Student: The residue that catches my eye is a methionine, offering its greasy side chain from a strand in an otherwise rather polar site. It belongs to our target, a DUF1508 domain-containing protein from Apibacter.

The target sequence is: MFEIFKDKEGAFFFRLKEKNGQIILESDGYTQKTNCQKGISSVKRNSKNEDRFEVKQASNKKWMFSLKSGNGQLVGTSSYFDSETDAKNGVRTVMKTAPVSETVDLSK

The starting antibody Fv is: VH: QVQLVQSGAEVKKPGASVKVSCKAFGYSFLRYLMHWVRQAPGQGLEWVGWILPRFDWEKYAQKFQGRVTMTRDTSISTAYMELSRLRSDDTAVYYCARMPLNPEGHPNPVWGQGTMVTVSS VL: DIQMTQSPSSVSASVGDRVTIACRASQDHNVIVNWYQQRPGKAPQLLIYADDNLDSGVPSRFSGSGSGTDFTLTINSLQPEDFATYYCQQSNFDGSTFGGGTKLEIK

Modelled complex:
């Protein structure tokens, strides 16, 4: 499930949550809600292609991934994972769930 | 009230290192790239690199690879840029900035006030 | 790294004139261009993001266009406050590069 929310600055963000409530993918901020909604659509399109994901180990030895569009723009970033295998499983989870997830708007 | 506040001016000798800090106020520090850009006196803008504070994930311009390190302390919403083996042509104002990343738009860009770094013998 | 070639390096114009500034990227892949205005002693200010999107509060006399490797900033009907230096910037998650700048001077 995608959720749209605002921060204190009034910027719009989205996050993708699994059924257990864990956040698996998050966006950067958008000035307009319609652009945040376009960002969600971009996740749905780009998550179908595994090549659009990049898995990386952070300096704290935890793992994460990014999702990029076809032109290299950042579309979303993951939570931390304890292992590379867990991060790669997270990629597969996003690929499976994002294209069919519904959106809830919490930004009122 | 979104603001980036940088450390003060520095004077260094060739071969030294400098570490510039950038403290973020009024926005979600972890959720945006923090860019570093420099401008030598009378010259144009030069991108140094960015850090994604949430993950300590960074990318540097090829020119600075091996001499620059970008870090952050998430507990105090502060990013750092360290440039080593300084040369006289590293003399510049160094800015931290939040910049647009994608065609869908972003919050308004925010620039720090700049930190003058002077490298002279 | 992608190189951005900006031209002209300077231009003289009068209030009311139309000015066009060009940028060319060294590679076509993954190029999105932003445009900035900078006054002396001040940090740059965003005008145009992602090629042709006007930033909030920027006057409509500014416009951006282009795609692929060739990008243009156009200023219609110059105002006294428009005399500054302008920079293009390509940016994506792999990195960023600024053009060399264009100083716009009053005739």
């Amino acid at each position: 499930m995608f959720e749209i929310f605002k921060d204190k600055e009034g910027a719009f963000f989205f996050r993708l949550k699994e059924k257990n409530g864990q956040i698996i993918l998050e966006s950067d901020g958008y000035t307009q809600k319609t652009n945040c909604q376009k960002g969600i659509s971009s996740v749905k399109r780009n998550s179908k292609n595994e090549d659009r994901f990049e898995v990386k180990q952070a300096s704290n030895k935890k793992w994460m991934f990014s999702l990029k569009s076809g032109n290299g723009q950042l579309v979303g970033t993951s939570s931390y994972f304890d292992s590379e295998t867990d991060a790669k499983n997270g990629v597969r989870t996003v690929m499976k769930t994002a294209p069919v997830s519904e959106t809830v708007d919490l930004s009122k | 009230q979104v603001q980036l506040v940088q450390s003060g001016a520095e004077v260094k000798k060739p071969g030294a290192s400098v570490k510039v800090s950038c403290k973020a106020f009024g926005y979600s520090f972890l959720r945006y790239l923090m860019h570093w850009v420099r401008q030598a006196p009378g010259q144009g803008l030069e991108w140094v690199g960015w850090i994604l504070p949430r993950f300590d994930w960074e990318k540097y311009a090829q020119k600075f690879q091996g001499r620059v390190t970008m870090t952050r302390d998430t507990s105090i919403s502060t990013a750092y840029m360290e440039l080593s083996r300084l040369r006289s042509d590293d003399t510049a104002v160094y800015y931290c900035a939040r910049m647009p990343l994608n065609p869908e738009g972003h919050p308004n860009p925010v620039w720090g006030q700049g930190t003058m770094v002077t490298v002279s013998s | 790294d992608i190189q951005m070639t900006q031209s002209p390096s300077s231009v003289s114009a009068s209030v009311g004139d139309r000015v066009t500034i060009a940028c060319r990227a060294s590679q076509d892949h993954n190029v999105i261009v932003n445009w900035y205005q900078q006054r002396p002693g001040k940090a740059p200010q965003l005008l145009i993001y992602a090629d042709d999107n006007l930033d909030s509060g920027v006057p409509s006399r500014f416009s951006g266009s282009g795609s692929g490797t060739d990008f243009t900033l156009t200023i219609n009907s110059l105002q006294p406050e428009d005399f500054a230096t302008y920079y293009c910037q390509q940016s994506n998650f792999d990195g960023s590069t600024f053009g060399g700048g264009t100083k716009l001077e009053i005739k």

Tutor: That is target Met64. Every structure and binding effect we discuss comes from prediction, not measurement. Antibody residues carry HC or LC for the heavy or light chain, and unlabelled residues are the target's. Numbering runs sequentially along each chain, without an antibody scheme.

Student: In the first round, how does HC R31H + HC H106Q + LC F93M compare with the starting design?

Tutor: It is predicted to underperform, so the start remains the current lead. HC Arg31 lies against Phe5 and Phe13 and forms a salt bridge with Glu26, whereas histidine keeps only Phe13. LC Met93 retains Leu74 and the backbone hydrogen bond with Gly72, but loses the phenylalanine's contacts with Ser66 and Lys68. HC Gln106 preserves a backbone bond to Thr31. Either set of losses could be responsible.

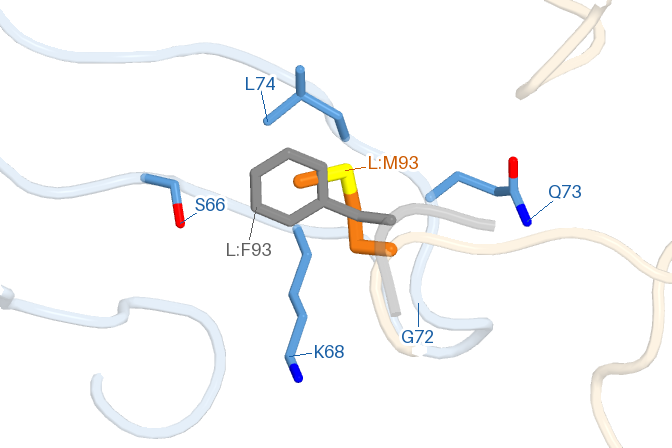
LC F93M beside Ser66, Lys68, Gly72 and Leu74, with the old side chain gray, the new one orange and target residues blue. These views use one predicted model apiece and draw its polar contacts as dashes; the text goes by what most predictions agree on, which may be fewer bonds.

Student: What does HC Y32I + HC E104F + LC N92H do to binding strength?

Tutor: Predicted strength decreases. HC Ile32 still meets Phe13 but, unlike tyrosine, misses Gly29. HC Phe104 keeps the glutamate's backbone bond to Asn35 and its contact with Lys38, adding packing against Asn35, while LC His92 settles against Gly72. Elsewhere, HC Asp56 loses its hydrogen bond to Ser59. The added packing apparently fails to repay the losses.

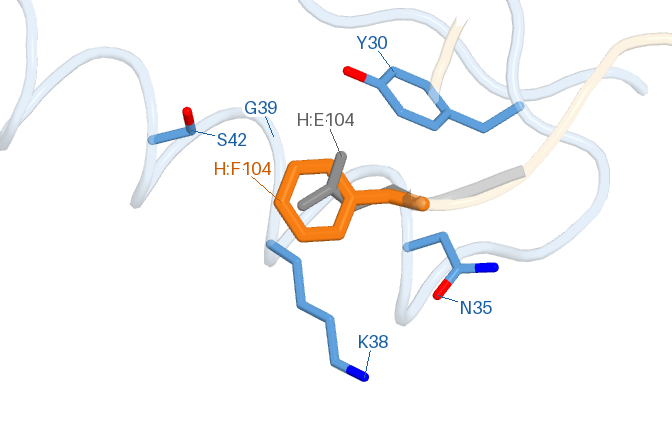
HC E104F with target Tyr30, Asn35 and Lys38.

Student: What is the net effect of HC F55L?

Tutor: A large predicted gain in binding, and it becomes the current lead. Like phenylalanine, this CDR-H2 leucine rests against Met64, Thr77 and Tyr80, but its backbone now also hydrogen-bonds to Tyr80, and HC Leu52 reaches Thr77. A smaller hydrophobic side chain probably lets the loop sit closer while covering the same patch.

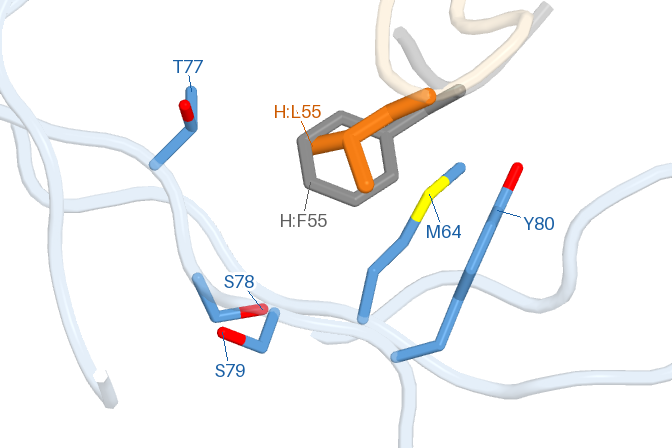
HC F55L with target Met64, Thr77 and Tyr80.

Student: Does binding get worse or better with HC G105S?

Tutor: Most likely neither, by the prediction, so the lead keeps glycine. That CDR-H3 residue only grazes Gly29 and Tyr30. Serine hydrogen-bonds to Asp28 and leans on Tyr30, but HC Pro103 loses contact with Gln73, which may cancel the benefit.

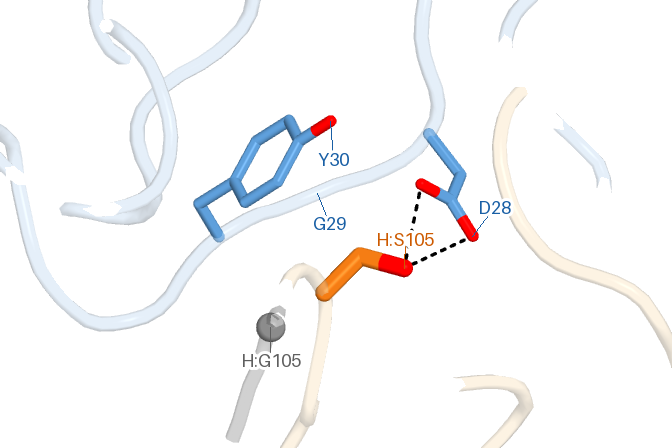
HC G105S with target Asp28, Gly29 and Tyr30.

Student: Does HC L55I + LC S91Y + LC N92G bind less or more avidly than the current lead?

Tutor: Far less avidly, as modelled. In the lead, HC Leu55 covers the Met64 patch, the LC Ser91 backbone bonds to Gln73, and LC Asn92 touches Gly72. The variant cannot be placed reliably on the target, so its contacts offer no explanation and we cannot blame any single mutation.

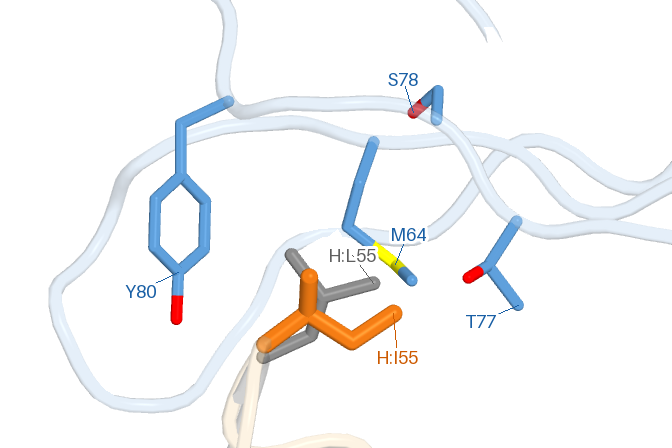
HC L55I with target Met64, Thr77, Ser78 and Tyr80.

Student: How does HC N108Y measure up against the current lead?

Tutor: It is expected to match the lead and is not kept. Asparagine only brushes Thr31, while tyrosine rests against it. Covering this small polar loop residue seems to be worth little.

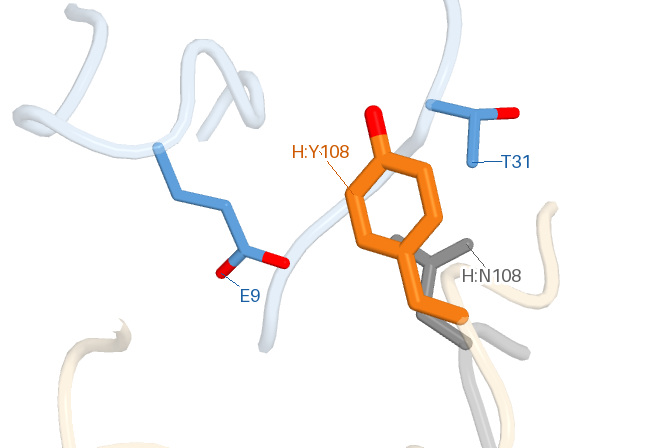
HC N108Y with target Glu9 and Thr31.

Student: What is the impact of HC L52Y on binding strength?

Tutor: Computed strength falls sharply, so leucine stays. Both side chains contact Thr77, so the contacts do not explain the drop. Possibly the larger ring disturbs how CDR-H2 sits against that strand.

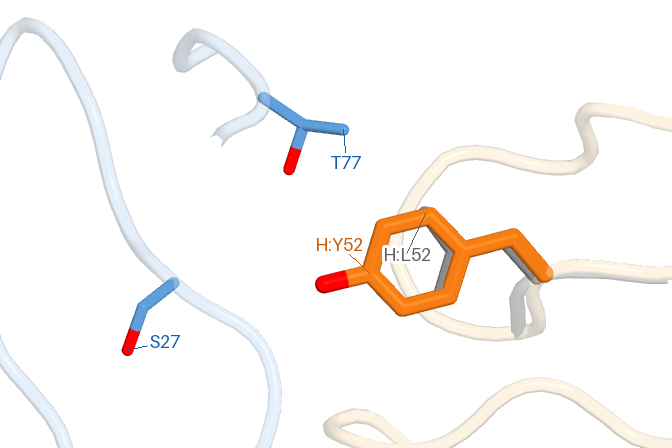
HC L52Y with target Ser27 and Thr77.

Student: What net effect does HC H106G have?

Tutor: Essentially none is predicted, and the lead is unchanged. In this lead, the histidine hardly reaches Thr31, and the same is true of glycine. A side chain so lightly engaged presumably has little to lose.

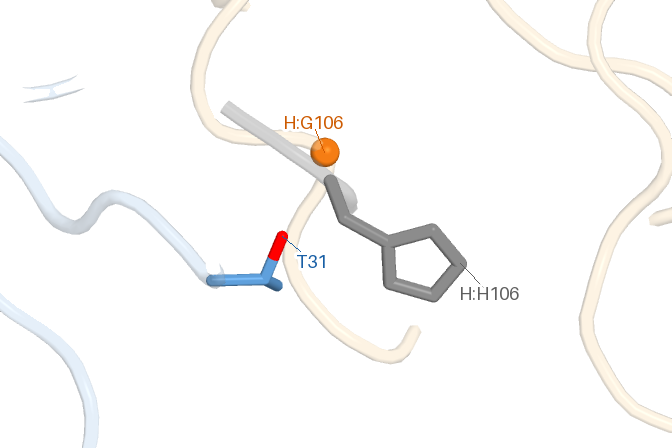
HC H106G with target Thr31.

Student: Is binding worse or better with HC D56P + HC E58R + LC N30Y?

Tutor: Much worse, according to the prediction. The lead has HC Asp56 hydrogen-bonded to Ser59, the HC Glu58 backbone bonded to Lys56, and LC Asn30 against Asn71. No trustworthy arrangement emerges for the variant. Proline might strain CDR-H2, and arginine might repel Lys56, but those are guesses from chemistry.

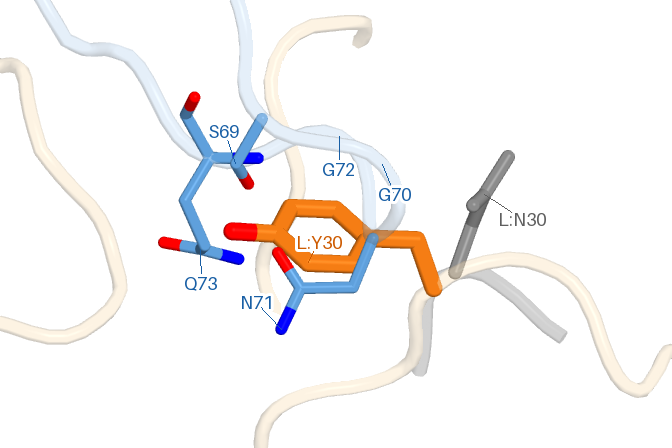
LC N30Y, laid onto the earlier design's pose, with target Gly70, Asn71 and Gly72.

Student: How does HC S28T + LC D52S + LC F93I compare with the current lead?

Tutor: It is predicted to outperform it, and all three mutations carry forward. HC Thr28 keeps serine's hydrogen bond to Asp7, and LC position 52 has no lasting target contact before or after. LC Ile93 holds on to Lys68, Leu74 and the backbone bond with Gly72, trading packing on Ser66 for Gly72. HC Trp57 leaves Phe65 and gains Leu74 and Thr77. That repacking may outweigh two apparent costs: LC Asp94 loses its salt bridge with Lys68, and HC Arg31 approaches the similarly charged Arg15. No mutation can take the credit alone.

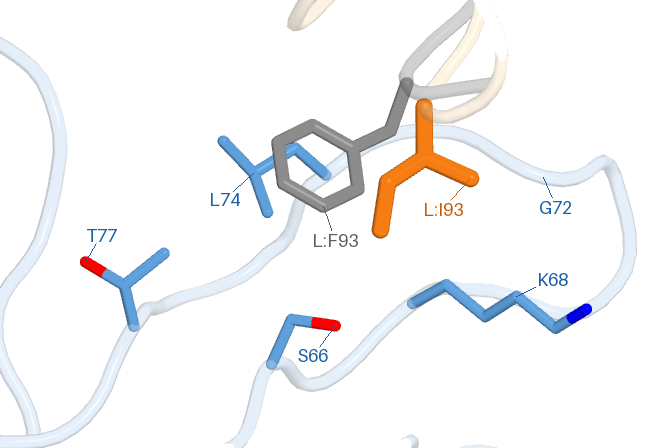
LC F93I with target Ser66, Lys68, Gly72 and Leu74.

Student: On this new lead, what does HC H106G do to binding strength?

Tutor: Predicted strength is about the same, so histidine stays. Here it lies against Tyr30, which glycine merely skims. However, HC Asn102 picks up Tyr30 and bonds to the Gly29 backbone, so a neighbour may be compensating.

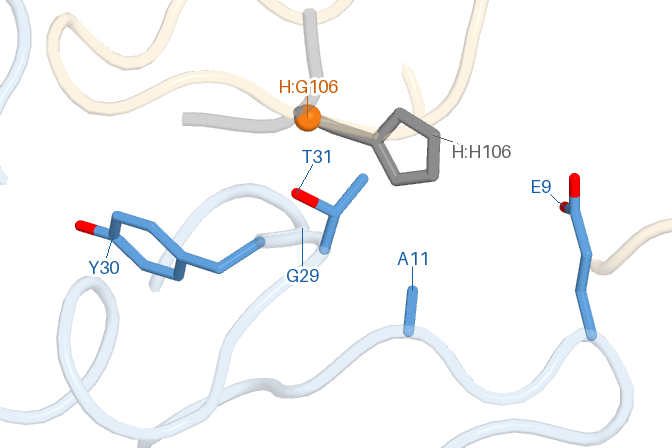
HC H106G with target Gly29, Tyr30 and Thr31.

Student: What is the net effect of HC P100S?

Tutor: A net gain in computed binding, making this the current lead. Proline has no stable contact with the target, whereas serine hydrogen-bonds to the Gly29 backbone. Next door, the HC Leu101 backbone gains bonds to Asp28 and to the backbone of Leu74. Removing proline's ring probably frees CDR-H3 to align with these partners, and the gain comes despite HC Lys59 moving near Lys56.

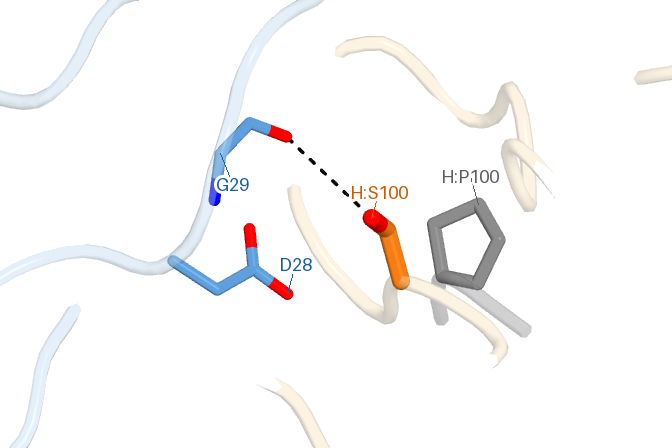
HC P100S with target Asp28 and Gly29.

Student: Does HC W57D + HC P103M + LC S91H bind less or more avidly?

Tutor: Less avidly, in the prediction. HC Trp57 spans Lys56, Met64, Ser66, Leu74 and Thr77. Aspartate forms a salt bridge with Lys56 and still meets Met64, but gives up the rest. HC Met103 keeps Val75 and exchanges Gln73 for Gly39, Ser42 and Ser69, while LC His91 preserves the backbone bond to Gln73. HC Asp56 gains a backbone bond with Ser59, yet HC Leu55 loses Thr77 and HC Ser100 loses its Gly29 bond. Removing the broad tryptophan ring is a plausible cause, though it is not isolated.

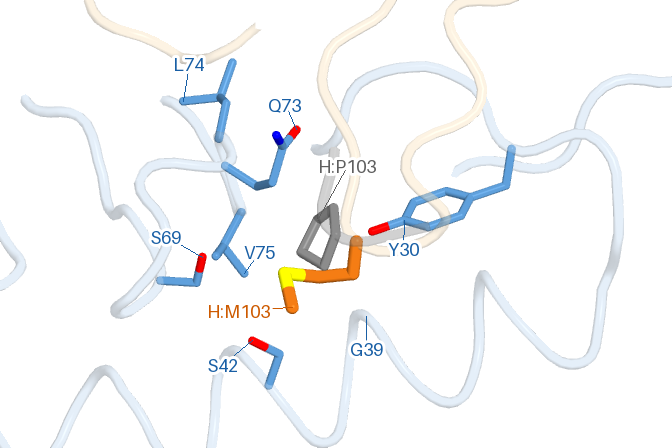
HC P103M with target Gly39, Ser42, Ser69, Gln73 and Val75.

Student: How does HC L55Q + HC E104D + LC N30D fare against the current lead?

Tutor: It is expected to underperform by a wide margin. HC Gln55 keeps Met64 and the backbone bond to Tyr80 and adds a bond to the Ser78 backbone, but loses leucine's packing against Thr77 and Tyr80. HC Asp104, shorter than glutamate, retains Tyr30 and Asn35 but loses its hydrogen bonds to Thr31. LC Asp30 touches Asn71 and Gly72 without asparagine's bond to the Gly70 backbone. HC Arg54 also trades its Thr77 bonds for one to Tyr80. The damage may be spread over several loops.

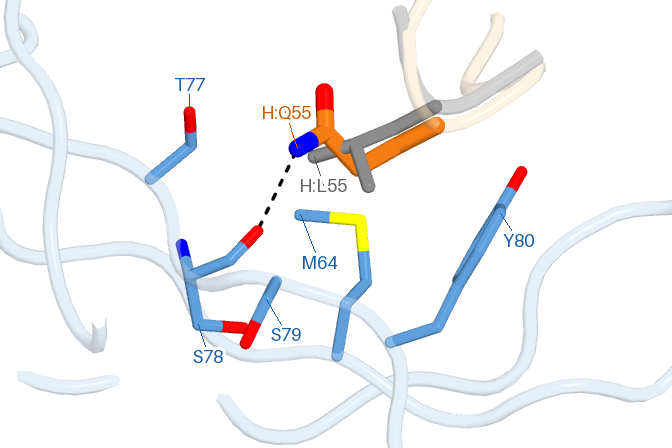
HC L55Q with target Met64, Thr77, Ser78 and Tyr80.

Student: What impact does HC L101Y have on binding strength?

Tutor: Modelled strength decreases, so leucine remains. Tyrosine keeps the backbone bond to Asp28 and lies against both Asp28 and Leu74, but leucine's backbone pairing with Leu74 disappears. HC Asn102 and HC Glu104 also lose packing against Asp28 and Tyr30, respectively. The bulkier ring probably nudges CDR-H3 out of position.

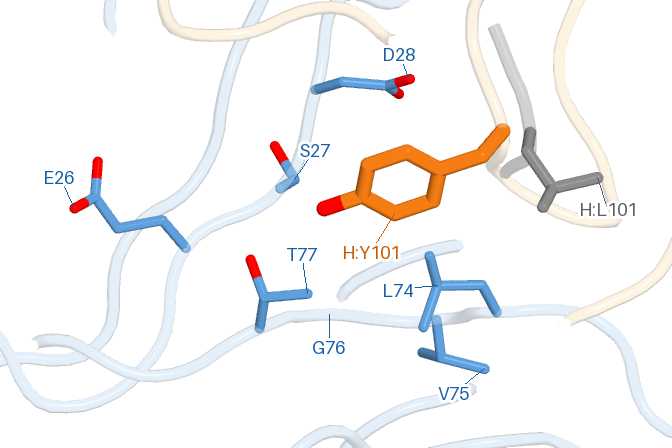
HC L101Y with target Asp28, Leu74 and Val75.

Student: And the net effect of HC N102R?

Tutor: No appreciable change is predicted, and the lead keeps asparagine. Arginine turns the hydrogen bond with Asp28 into a salt bridge while retaining Gly29 and Tyr30. Around it, HC Tyr32 gains Asp28 and HC Ser100 switches from Gly29 to Asp28, but HC Leu101 loses its Asp28 bond and HC Glu104 loses Tyr30. It looks like an even exchange.

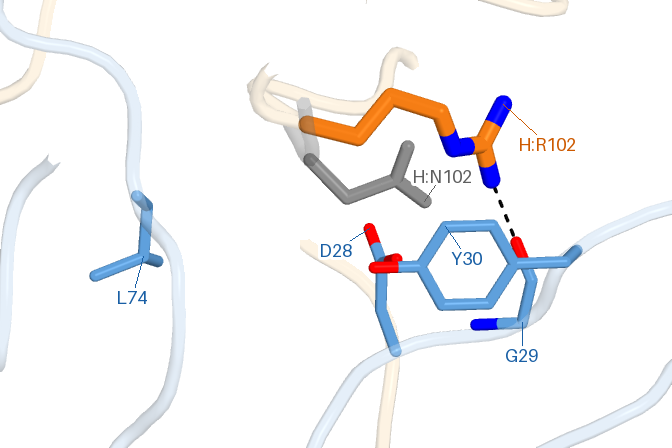
HC N102R with target Asp28, Gly29 and Tyr30.

Student: Does HC L30T make binding worse or better?

Tutor: Most likely neither, as computed, so it is not adopted. Neither side chain steadily engages the target. Nearby in CDR-H1, HC Thr28 loses its bond to Asp7 and HC Arg31 its salt bridge with Glu26, which suggests those links contribute only modestly here.

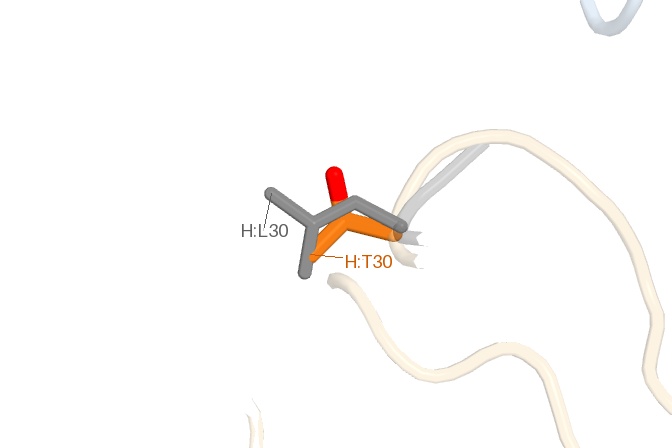
HC L30T, with no target residue close enough to be drawn.

Student: Which design comes out best overall?

Tutor: The one carrying HC S28T + HC F55L + HC P100S + LC D52S + LC F93I. It is predicted to bind far better than the start, with a confidently modelled interface.

Its sequence is: VH: QVQLVQSGAEVKKPGASVKVSCKAFGYTFLRYLMHWVRQAPGQGLEWVGWILPRLDWEKYAQKFQGRVTMTRDTSISTAYMELSRLRSDDTAVYYCARMSLNPEGHPNPVWGQGTMVTVSS VL: DIQMTQSPSSVSASVGDRVTIACRASQDHNVIVNWYQQRPGKAPQLLIYADSNLDSGVPSRFSGSGSGTDFTLTINSLQPEDFATYYCQQSNIDGSTFGGGTKLEIK

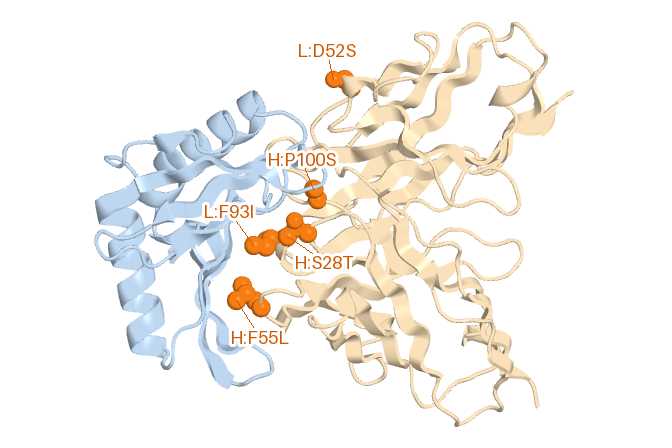
The whole final complex, with the target pale blue, the binder pale orange and side chains that differ from the start as orange spheres.

Student: So what does this target want from a binder?

Tutor: The predictions favor closely fitted hydrophobic cover over Met64, Thr77 and Tyr80. That means leucine at HC 55, ahead of phenylalanine, flanked by HC Leu52 and the broad ring of HC Trp57. Around this patch, the best design pairs HC Arg54 with Glu26 and HC Arg98 with Glu9, and sets HC Arg31 and HC Tyr32 against Phe13.

Along the loop from Asp28 to Thr31, they favor hydrogen bonding from CDR-H3: serine over proline at HC 100, asparagine or arginine at HC 102, and probably the reach of glutamate at HC 104. Leucine suits HC 101, where the backbone pairs with Leu74. On the light chain, the best design keeps backbone bonds to Gly72 and Gln73, with hydrophobic LC Ile93 against Leu74.

The predictions argue against tyrosine at HC 52 or HC 101 and, less certainly because other mutations come along, against isoleucine or glutamine at HC 55 and aspartate at HC 57. Extra contacts at HC 105 or HC 108 bring no clear benefit. Overall, they favor side chains sized to let the loops make their backbone hydrogen bonds with the target.